Researcher: The binder, an antibody Fv, covers a surface made mostly of loops, flanked by short strands and a little helix, on a Rieske domain-containing protein.

The target sequence is MEIKKKKDMLEKGKLVVISEKPKVIVYFDGEKYFAFNGICSHAKWPLELGTVDDCTLTCVGHGWGYNITNGECKTNPGRGLKSYMVSDDGENIIIREKDV

The starting heavy-chain and light-chain sequences are VH: DVQLQESGPSLVKPSQTLSLTCSVTGDPVDSQAWSWIRKFPGNRLEYMGYVDFFGDTSYNPSLKSRISITRDTSKNQYYLDLNSVTTEDTATYYCANDQDDYWGQGTLVTVSA VL: DIVLTQSPATLSVTPGNSVSLSCRASQSVKRNFHWYQQKSHESPRLLIKAASYSVSGIPSRFSGSGSGTDFTLSINSVETEDFGMYFCQQALPEHLTFGGGTKLEIK

Folding the sequences together gives this model.
Amino acid sequence: MEIKKKKDMLEKGKLVVISEKPKVIVYFDGEKYFAFNGICSHAKWPLELGTVDDCTLTCVGHGWGYNITNGECKTNPGRGLKSYMVSDDGENIIIREKDV
Amino acid sequence: DVQLQESGPSLVKPSQTLSLTCSVTGDPVDSQAWSWIRKFPGNRLEYMGYVDFFGDTSYNPSLKSRISITRDTSKNQYYLDLNSVTTEDTATYYCANDQDDYWGQGTLVTVSA
Amino acid sequence: DIVLTQSPATLSVTPGNSVSLSCRASQSVKRNFHWYQQKSHESPRLLIKAASYSVSGIPSRFSGSGSGTDFTLSINSVETEDFGMYFCQQALPEHLTFGGGTKLEIK
């Protein structure tokens, strides 16, 4: 699976849905792009509705927190988000499955 | 579509255990998080707890010593056990998926001697 | 515990008029906040999630606003089917709590 999106759609500090099937969200911190499964691993809430503070994405369902840089669940270690490879070709980001 | 149906006794004596079943159709019980919520006389709602996607539970602290929520994937059901009930546990009990898109119809449980 | 205070407890309105229901949290819940409706003889249903996002199938006359501690549910041009109870809920990790409810009734 490969998803290609123009960088001008990706504002610093915003959670942006870039695909619905599979659901993938992107966060741009001003320097790097991070891509994750857009569904909370705990209770399937849409993660784009959450808040990001101090590198923590807080899900609106039950307040589970995820490290935005690597997808690891801070509130329940081992229950993190599926993350994706992100590459930058200058105009677009390209999102792919991580190598196993 | 997901459908939920509560079942269990309508009358429980004080000090006994209230046991309710939620039957789930349209989705596997291990595919979501599922909740128990109750409404007291006087229209006050109380979130009792949930069993999550992983089978782990989270309980309202005021109930933590008395509550147990479990699930059975072979029957596609999840359960509420509330120990040592008093008349203050008289309420309508609802099962719901955790996003609260789907609710059961509710079952009134009266705790009376 | 996070206490949610809903006001008013009862709101009488003539159909066609608009209303606002208030919910105030004792500490910030950010946007971990939801609104529910319960009509007579029905189960509760979710109206607004994450403070301001409408659930699919909810009439557009319902809207939510606020963040942190102060939240509002607005109903533009109330219809007769809207009468019933309205509850706010906070959804932080320690445990989820509901407000005491606002009864919306015909004037």

Modeller: Every structure and outcome here is computed, and none is measured. Numbering is sequential along each chain, not by an antibody scheme.

Researcher: Is binding worse or better with heavy-chain D56W + light-chain A50V?

Modeller: Far worse, by prediction. Originally, D56 in CDR-H2 forms a salt bridge with target R79, and A50 in CDR-L2 nestles against target L49 and V60. The variant yields no reliable binding arrangement, so lost charge and added bulk are only possible causes.

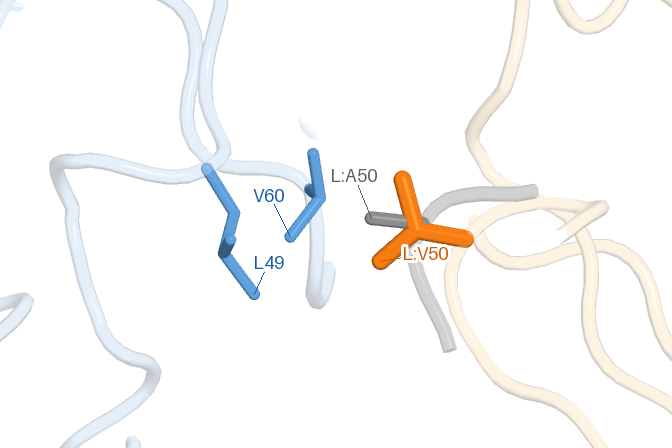
Light-chain A50V beside target L49 and V60, with the old side chain gray, the new one orange and target residues blue. Here and below, any dashes link polar atoms that lie close in one sampled model; some don't hold up in repeat predictions, and the text doesn't count them.

Researcher: What is the expected effect of heavy-chain Q99P?

Modeller: It is expected to enhance binding, and this variant becomes the parent sequence. In CDR-H3, glutamine hydrogen-bonds to the backbone of target K44 and touches W45. Proline gives up that bond but rests against both residues. Its rigid ring may steady the loop while offering a nonpolar face to the tryptophan.

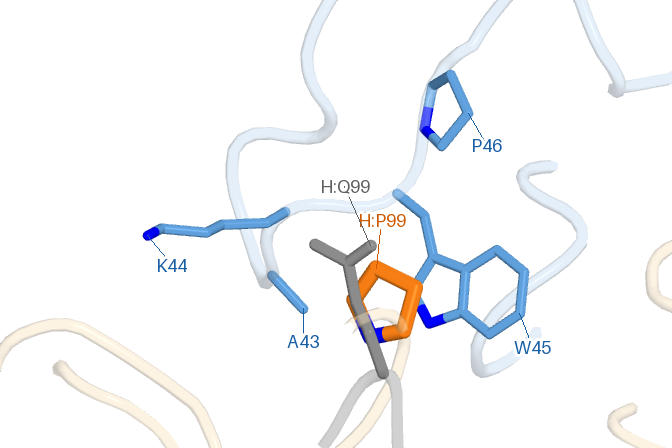
Heavy-chain Q99P with target K44 and W45.

Researcher: Is heavy-chain F54E + D98E + D101G harmful or helpful?

Modeller: Harmful, the prediction suggests. In CDR-H2, E54 adds a salt bridge to target R79, which phenylalanine only leans on. In CDR-H3, E98 keeps the hydrogen bonds to target W45 and H62 but shifts its packing from W45 to H62. Position 101 has no lasting contact either way. These contacts do not explain the decline.

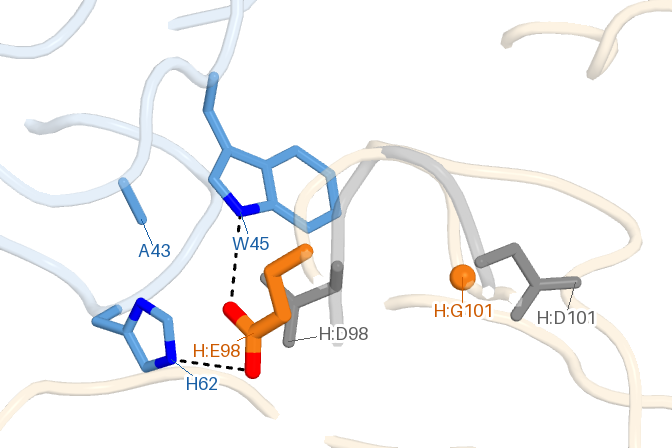
Heavy-chain D98E + D101G with target A43, W45 and H62.

Researcher: Does the binder attach better after heavy-chain D98E + light-chain K30R?

Modeller: No, it is predicted to attach less well. E98 retains aspartate's contacts, while light-chain position 30, in CDR-L1, trades a salt bridge with target D53 for a hydrogen bond to T58. That trade may be costly, although the longer acid at 98 is common to this setback and the previous one.

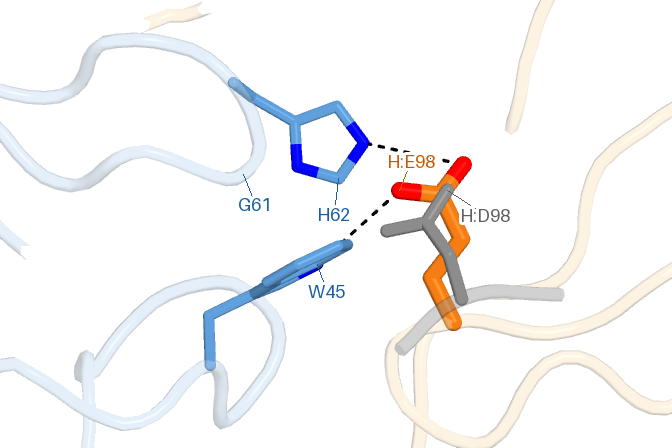
Heavy-chain D98E with target W45, G61 and H62.

Researcher: Is binding worse or better with light-chain R31K + L96A?

Modeller: Far worse in the model. At 31 in CDR-L1, lysine touches target T51 just as arginine does. In CDR-L3, alanine loses leucine's contact with target H62, and a backbone hydrogen bond between light-chain A91 and target G63 disappears. A gap beside the histidine seems the likelier cause.

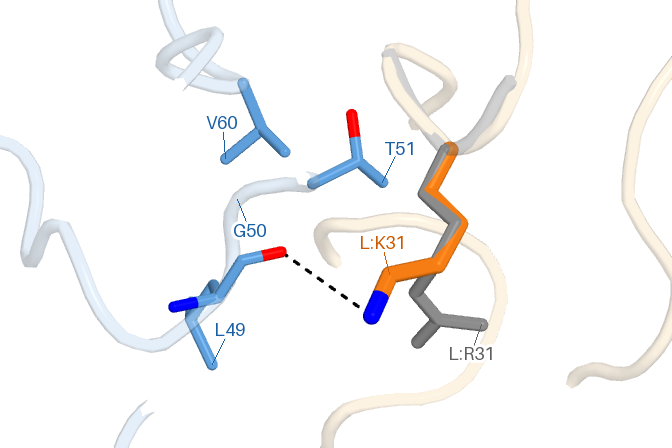
Light-chain R31K with target L49, T51 and V60.

Researcher: What effect should we expect from heavy-chain F54Y + D98P?

Modeller: A large predicted loss of binding. Tyrosine keeps the contact with target R79, reaches W64 and hydrogen-bonds to the backbone of S41. Proline, however, cannot replace aspartate's hydrogen bonds to target W45 and H62, and their loss probably outweighs those gains.

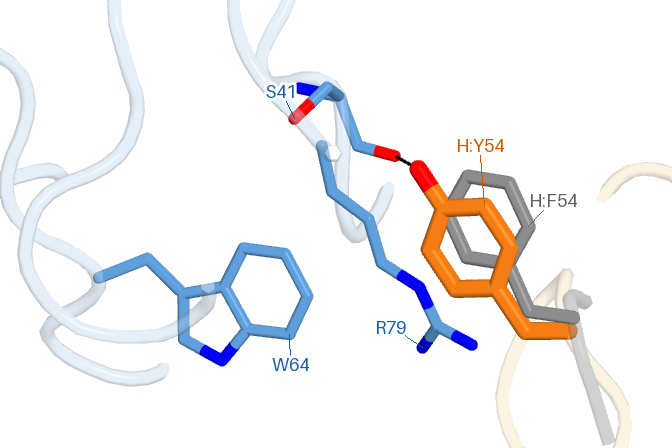
Heavy-chain F54Y with target S41, W64 and R79.

Researcher: Is heavy-chain F54E + light-chain Y53T + L92Y harmful or helpful?

Modeller: Helpful, as modelled, and all three mutations enter the parent sequence. E54 still lies against target R79, and T53 in CDR-L2 still meets target L49. In CDR-L3, leucine only grazes target H62 and G63, whereas tyrosine settles against T58, which also gains a hydrogen bond from light-chain K30. That may drive the improvement, but no mutation is isolated.

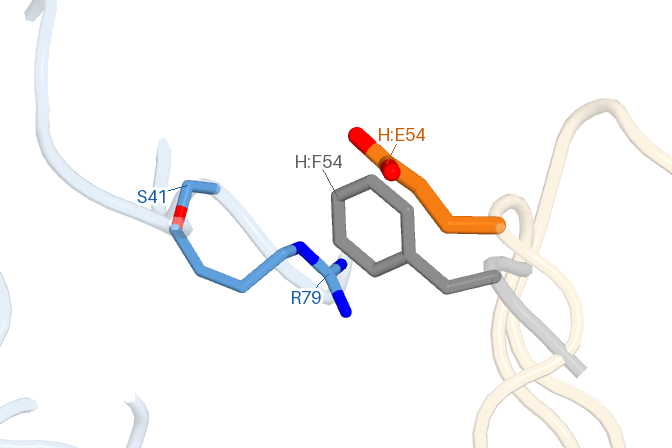
Heavy-chain F54E with target S41 and R79.

Researcher: Does it attach better after heavy-chain D52M + light-chain H34W + P93Y?

Modeller: No, predicted attachment is far poorer. In the parent sequence, D52 in CDR-H2 touches target H42 and pairs with R79. H34 in CDR-L1 fits against target W45 and V60, hydrogen-bonding to the latter's backbone, while P93 in CDR-L3 only skims the target. No dependable complex emerges for the variant, so crowding by tryptophan is just a guess.

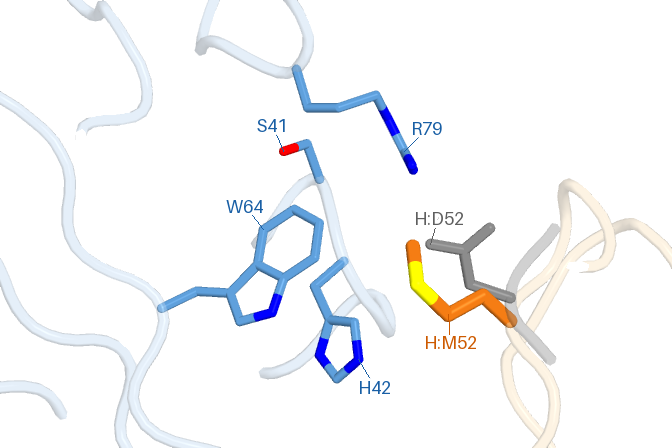
Heavy-chain D52M with target S41, H42, W64 and R79.

Researcher: Is binding worse or better with heavy-chain A33E + E54D?

Modeller: It is computed to be worse. In CDR-H1, E33 presses on target A43, which alanine hardly reaches, and D54 adds a salt bridge to target R79. The contacts alone give no reason, though placing a charge against a nonpolar alanine could cost more than it returns.

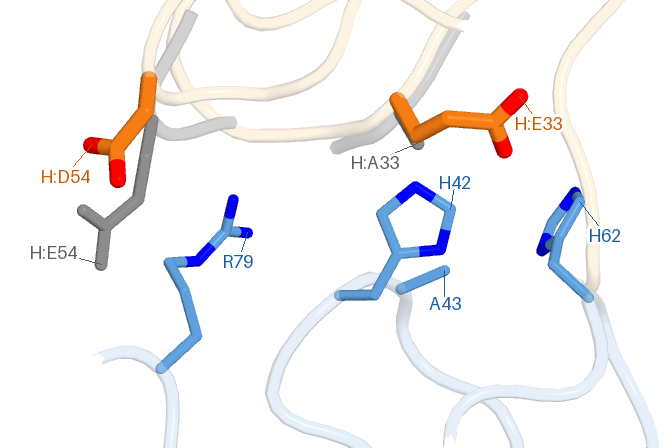
Heavy-chain A33E + E54D with target H42, A43, H62 and R79.

Researcher: What is the expected effect of heavy-chain S31G + D52Y?

Modeller: Binding is expected to improve, and both mutations join the parent sequence. Position 31 in CDR-H1 remains marginal. Y52 surrenders the salt bridge to target R79 but spans H42 and W64, while heavy-chain F53 moves onto target W64 and R79, and E54 loses its packing there. The resulting aromatic cluster plausibly more than repays those losses.

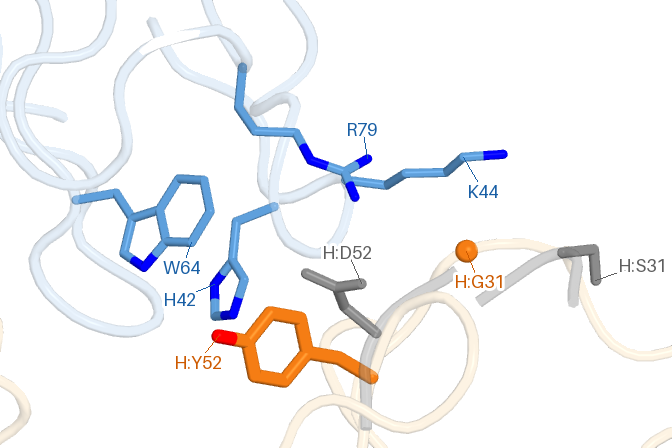
Heavy-chain S31G + D52Y with target H42, K44, W64 and R79.

Researcher: Is heavy-chain P99L harmful or helpful?

Modeller: Very harmful, according to the prediction. Leucine touches target K44 and W45 as proline does, but neighbouring heavy-chain D98 loses its hydrogen bond and packing with W45. This suggests that proline matters for loop shape as well as nonpolar contact.

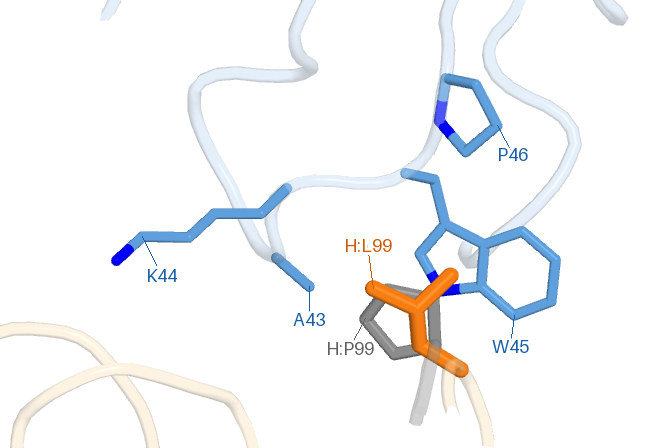
Heavy-chain P99L with target K44 and W45.

Researcher: Does it attach better after heavy-chain G31T + A33M + P99R?

Modeller: No, it is predicted to attach much less well. T31 gains a backbone hydrogen bond to target K44, M33 reaches target H42, A43 and H62, and R99 keeps proline's partners. Yet heavy-chain F53 leaves target W64 and R79, and D98 again loses its bond to W45. Removing proline is a likely contributor.

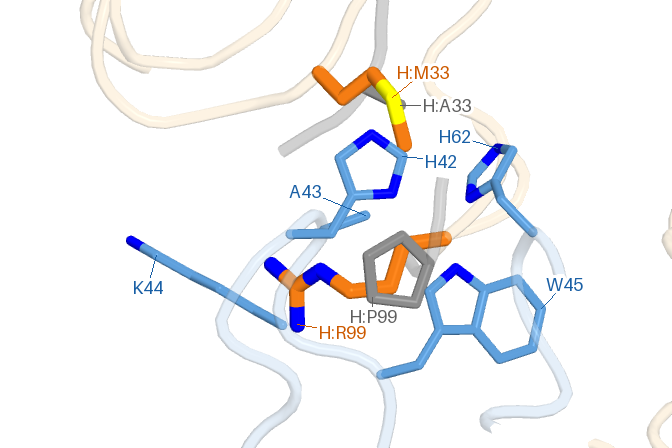
Heavy-chain A33M + P99R with target H42, A43, K44, W45 and H62.

Researcher: Is binding worse or better with light-chain T53S?

Modeller: Neither; predicted binding is about the same, so the parent sequence keeps threonine. Both side chains touch target L49, and the methyl group appears dispensable.

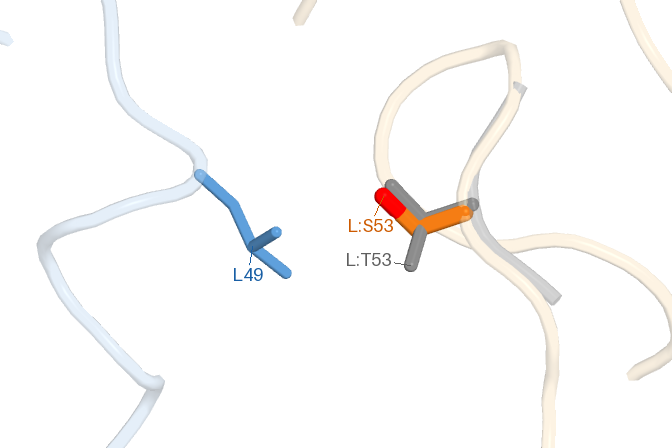
Light-chain T53S with target L49.

Researcher: What effect should we expect from heavy-chain Q32A + light-chain Y92D?

Modeller: Binding is expected to diminish sharply. Q32 in CDR-H1 has only a glancing contact with target A43 to lose. D92 abandons tyrosine's place against target T58, and light-chain K30 loses its hydrogen bond there, which points tentatively to the missing ring.

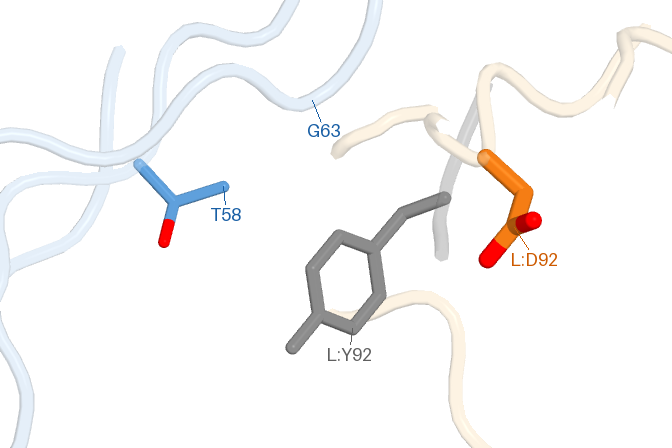
Light-chain Y92D with target T58 and G63.

Researcher: Is heavy-chain Y52E + light-chain K49M harmful or helpful?

Modeller: Harmful, as modelled. At framework position 49, methionine preserves lysine's contacts with target W45 and L49. E52 restores a salt bridge to target R79 but leaves W64, and heavy-chain F53 loses both. Again, the aromatic cluster seems worth more than the charge pair.

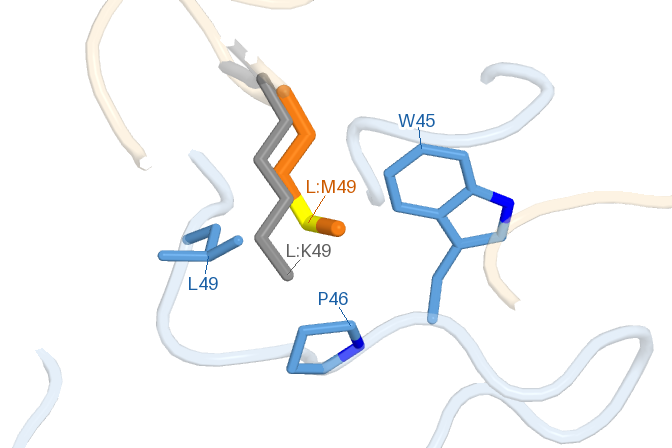
Light-chain K49M with target W45, P46 and L49.

Researcher: Does it attach better after heavy-chain D98A?

Modeller: No, predicted attachment is far weaker. Alanine forfeits the hydrogen bonds to target W45 and H62, and heavy-chain P99 slips off target K44. This lone mutation supports reading aspartate as a polar anchor between the two rings.

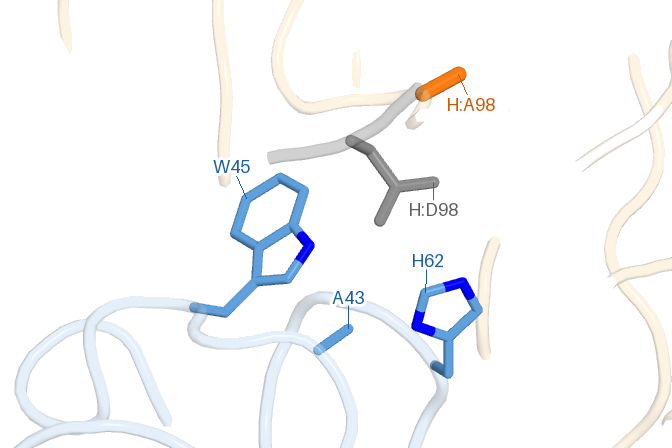
Heavy-chain D98A with target A43, W45 and H62.

Researcher: Is binding worse or better with heavy-chain D56S + light-chain N32L?

Modeller: Far worse, by prediction. D56 only brushes target R79 here, and serine makes no lasting contact. In CDR-L1, leucine touches target T58 and V60 but cannot make asparagine's hydrogen bond to the C59 backbone. Heavy-chain F53 also loses its packing, and light-chain K30 its bond to T58. New hydrogen bonds elsewhere apparently fail to compensate.

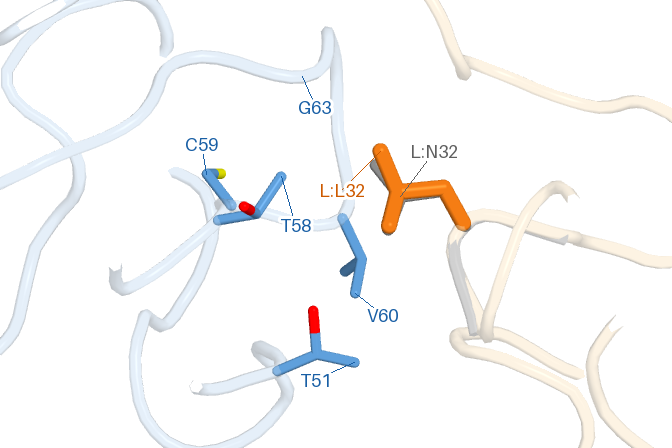
Light-chain N32L with target T58, C59 and V60.

Researcher: Which design comes out best overall?

Modeller: The one carrying heavy-chain S31G + D52Y + F54E + Q99P and light-chain Y53T + L92Y. It is predicted to bind far better than the start, with a confidently modelled interface.

Its sequences are VH: DVQLQESGPSLVKPSQTLSLTCSVTGDPVDGQAWSWIRKFPGNRLEYMGYVYFEGDTSYNPSLKSRISITRDTSKNQYYLDLNSVTTEDTATYYCANDPDDYWGQGTLVTVSA VL: DIVLTQSPATLSVTPGNSVSLSCRASQSVKRNFHWYQQKSHESPRLLIKAASTSVSGIPSRFSGSGSGTDFTLSINSVETEDFGMYFCQQAYPEHLTFGGGTKLEIK

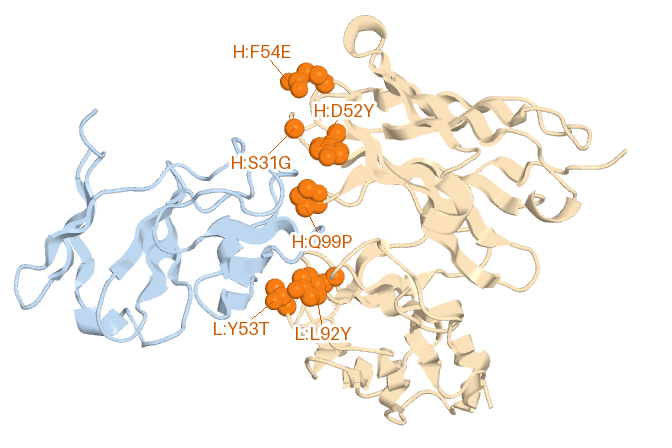
The final complex, with the target pale blue, the binder pale orange and side chains that differ from the start as orange spheres.

Researcher: What does this target want from a binder?

Modeller: The predictions favor heavy-chain D98 bonding to target W45 and H62, with rigid P99 beside it. They favor aromatic heavy-chain Y50, Y52 and F53 around target H42, with the latter two reaching W64. Heavy-chain E54 pairs with target R79 in the final model, though salt bridges there do not guarantee improvement.

On the light chain, they favor N32 and H34 bonding to the backbone of target C59 and V60, K30 pairing with D53, Y92 against T58 and L96 against H62. Small A50 sits by target L49, and light-chain position 53 accepts threonine or serine. Much of this rests on combined mutations. The clearest things to avoid are replacing heavy-chain D98 or P99, and, less certainly, trading aromatic packing or backbone hydrogen bonds for extra charge or bulk.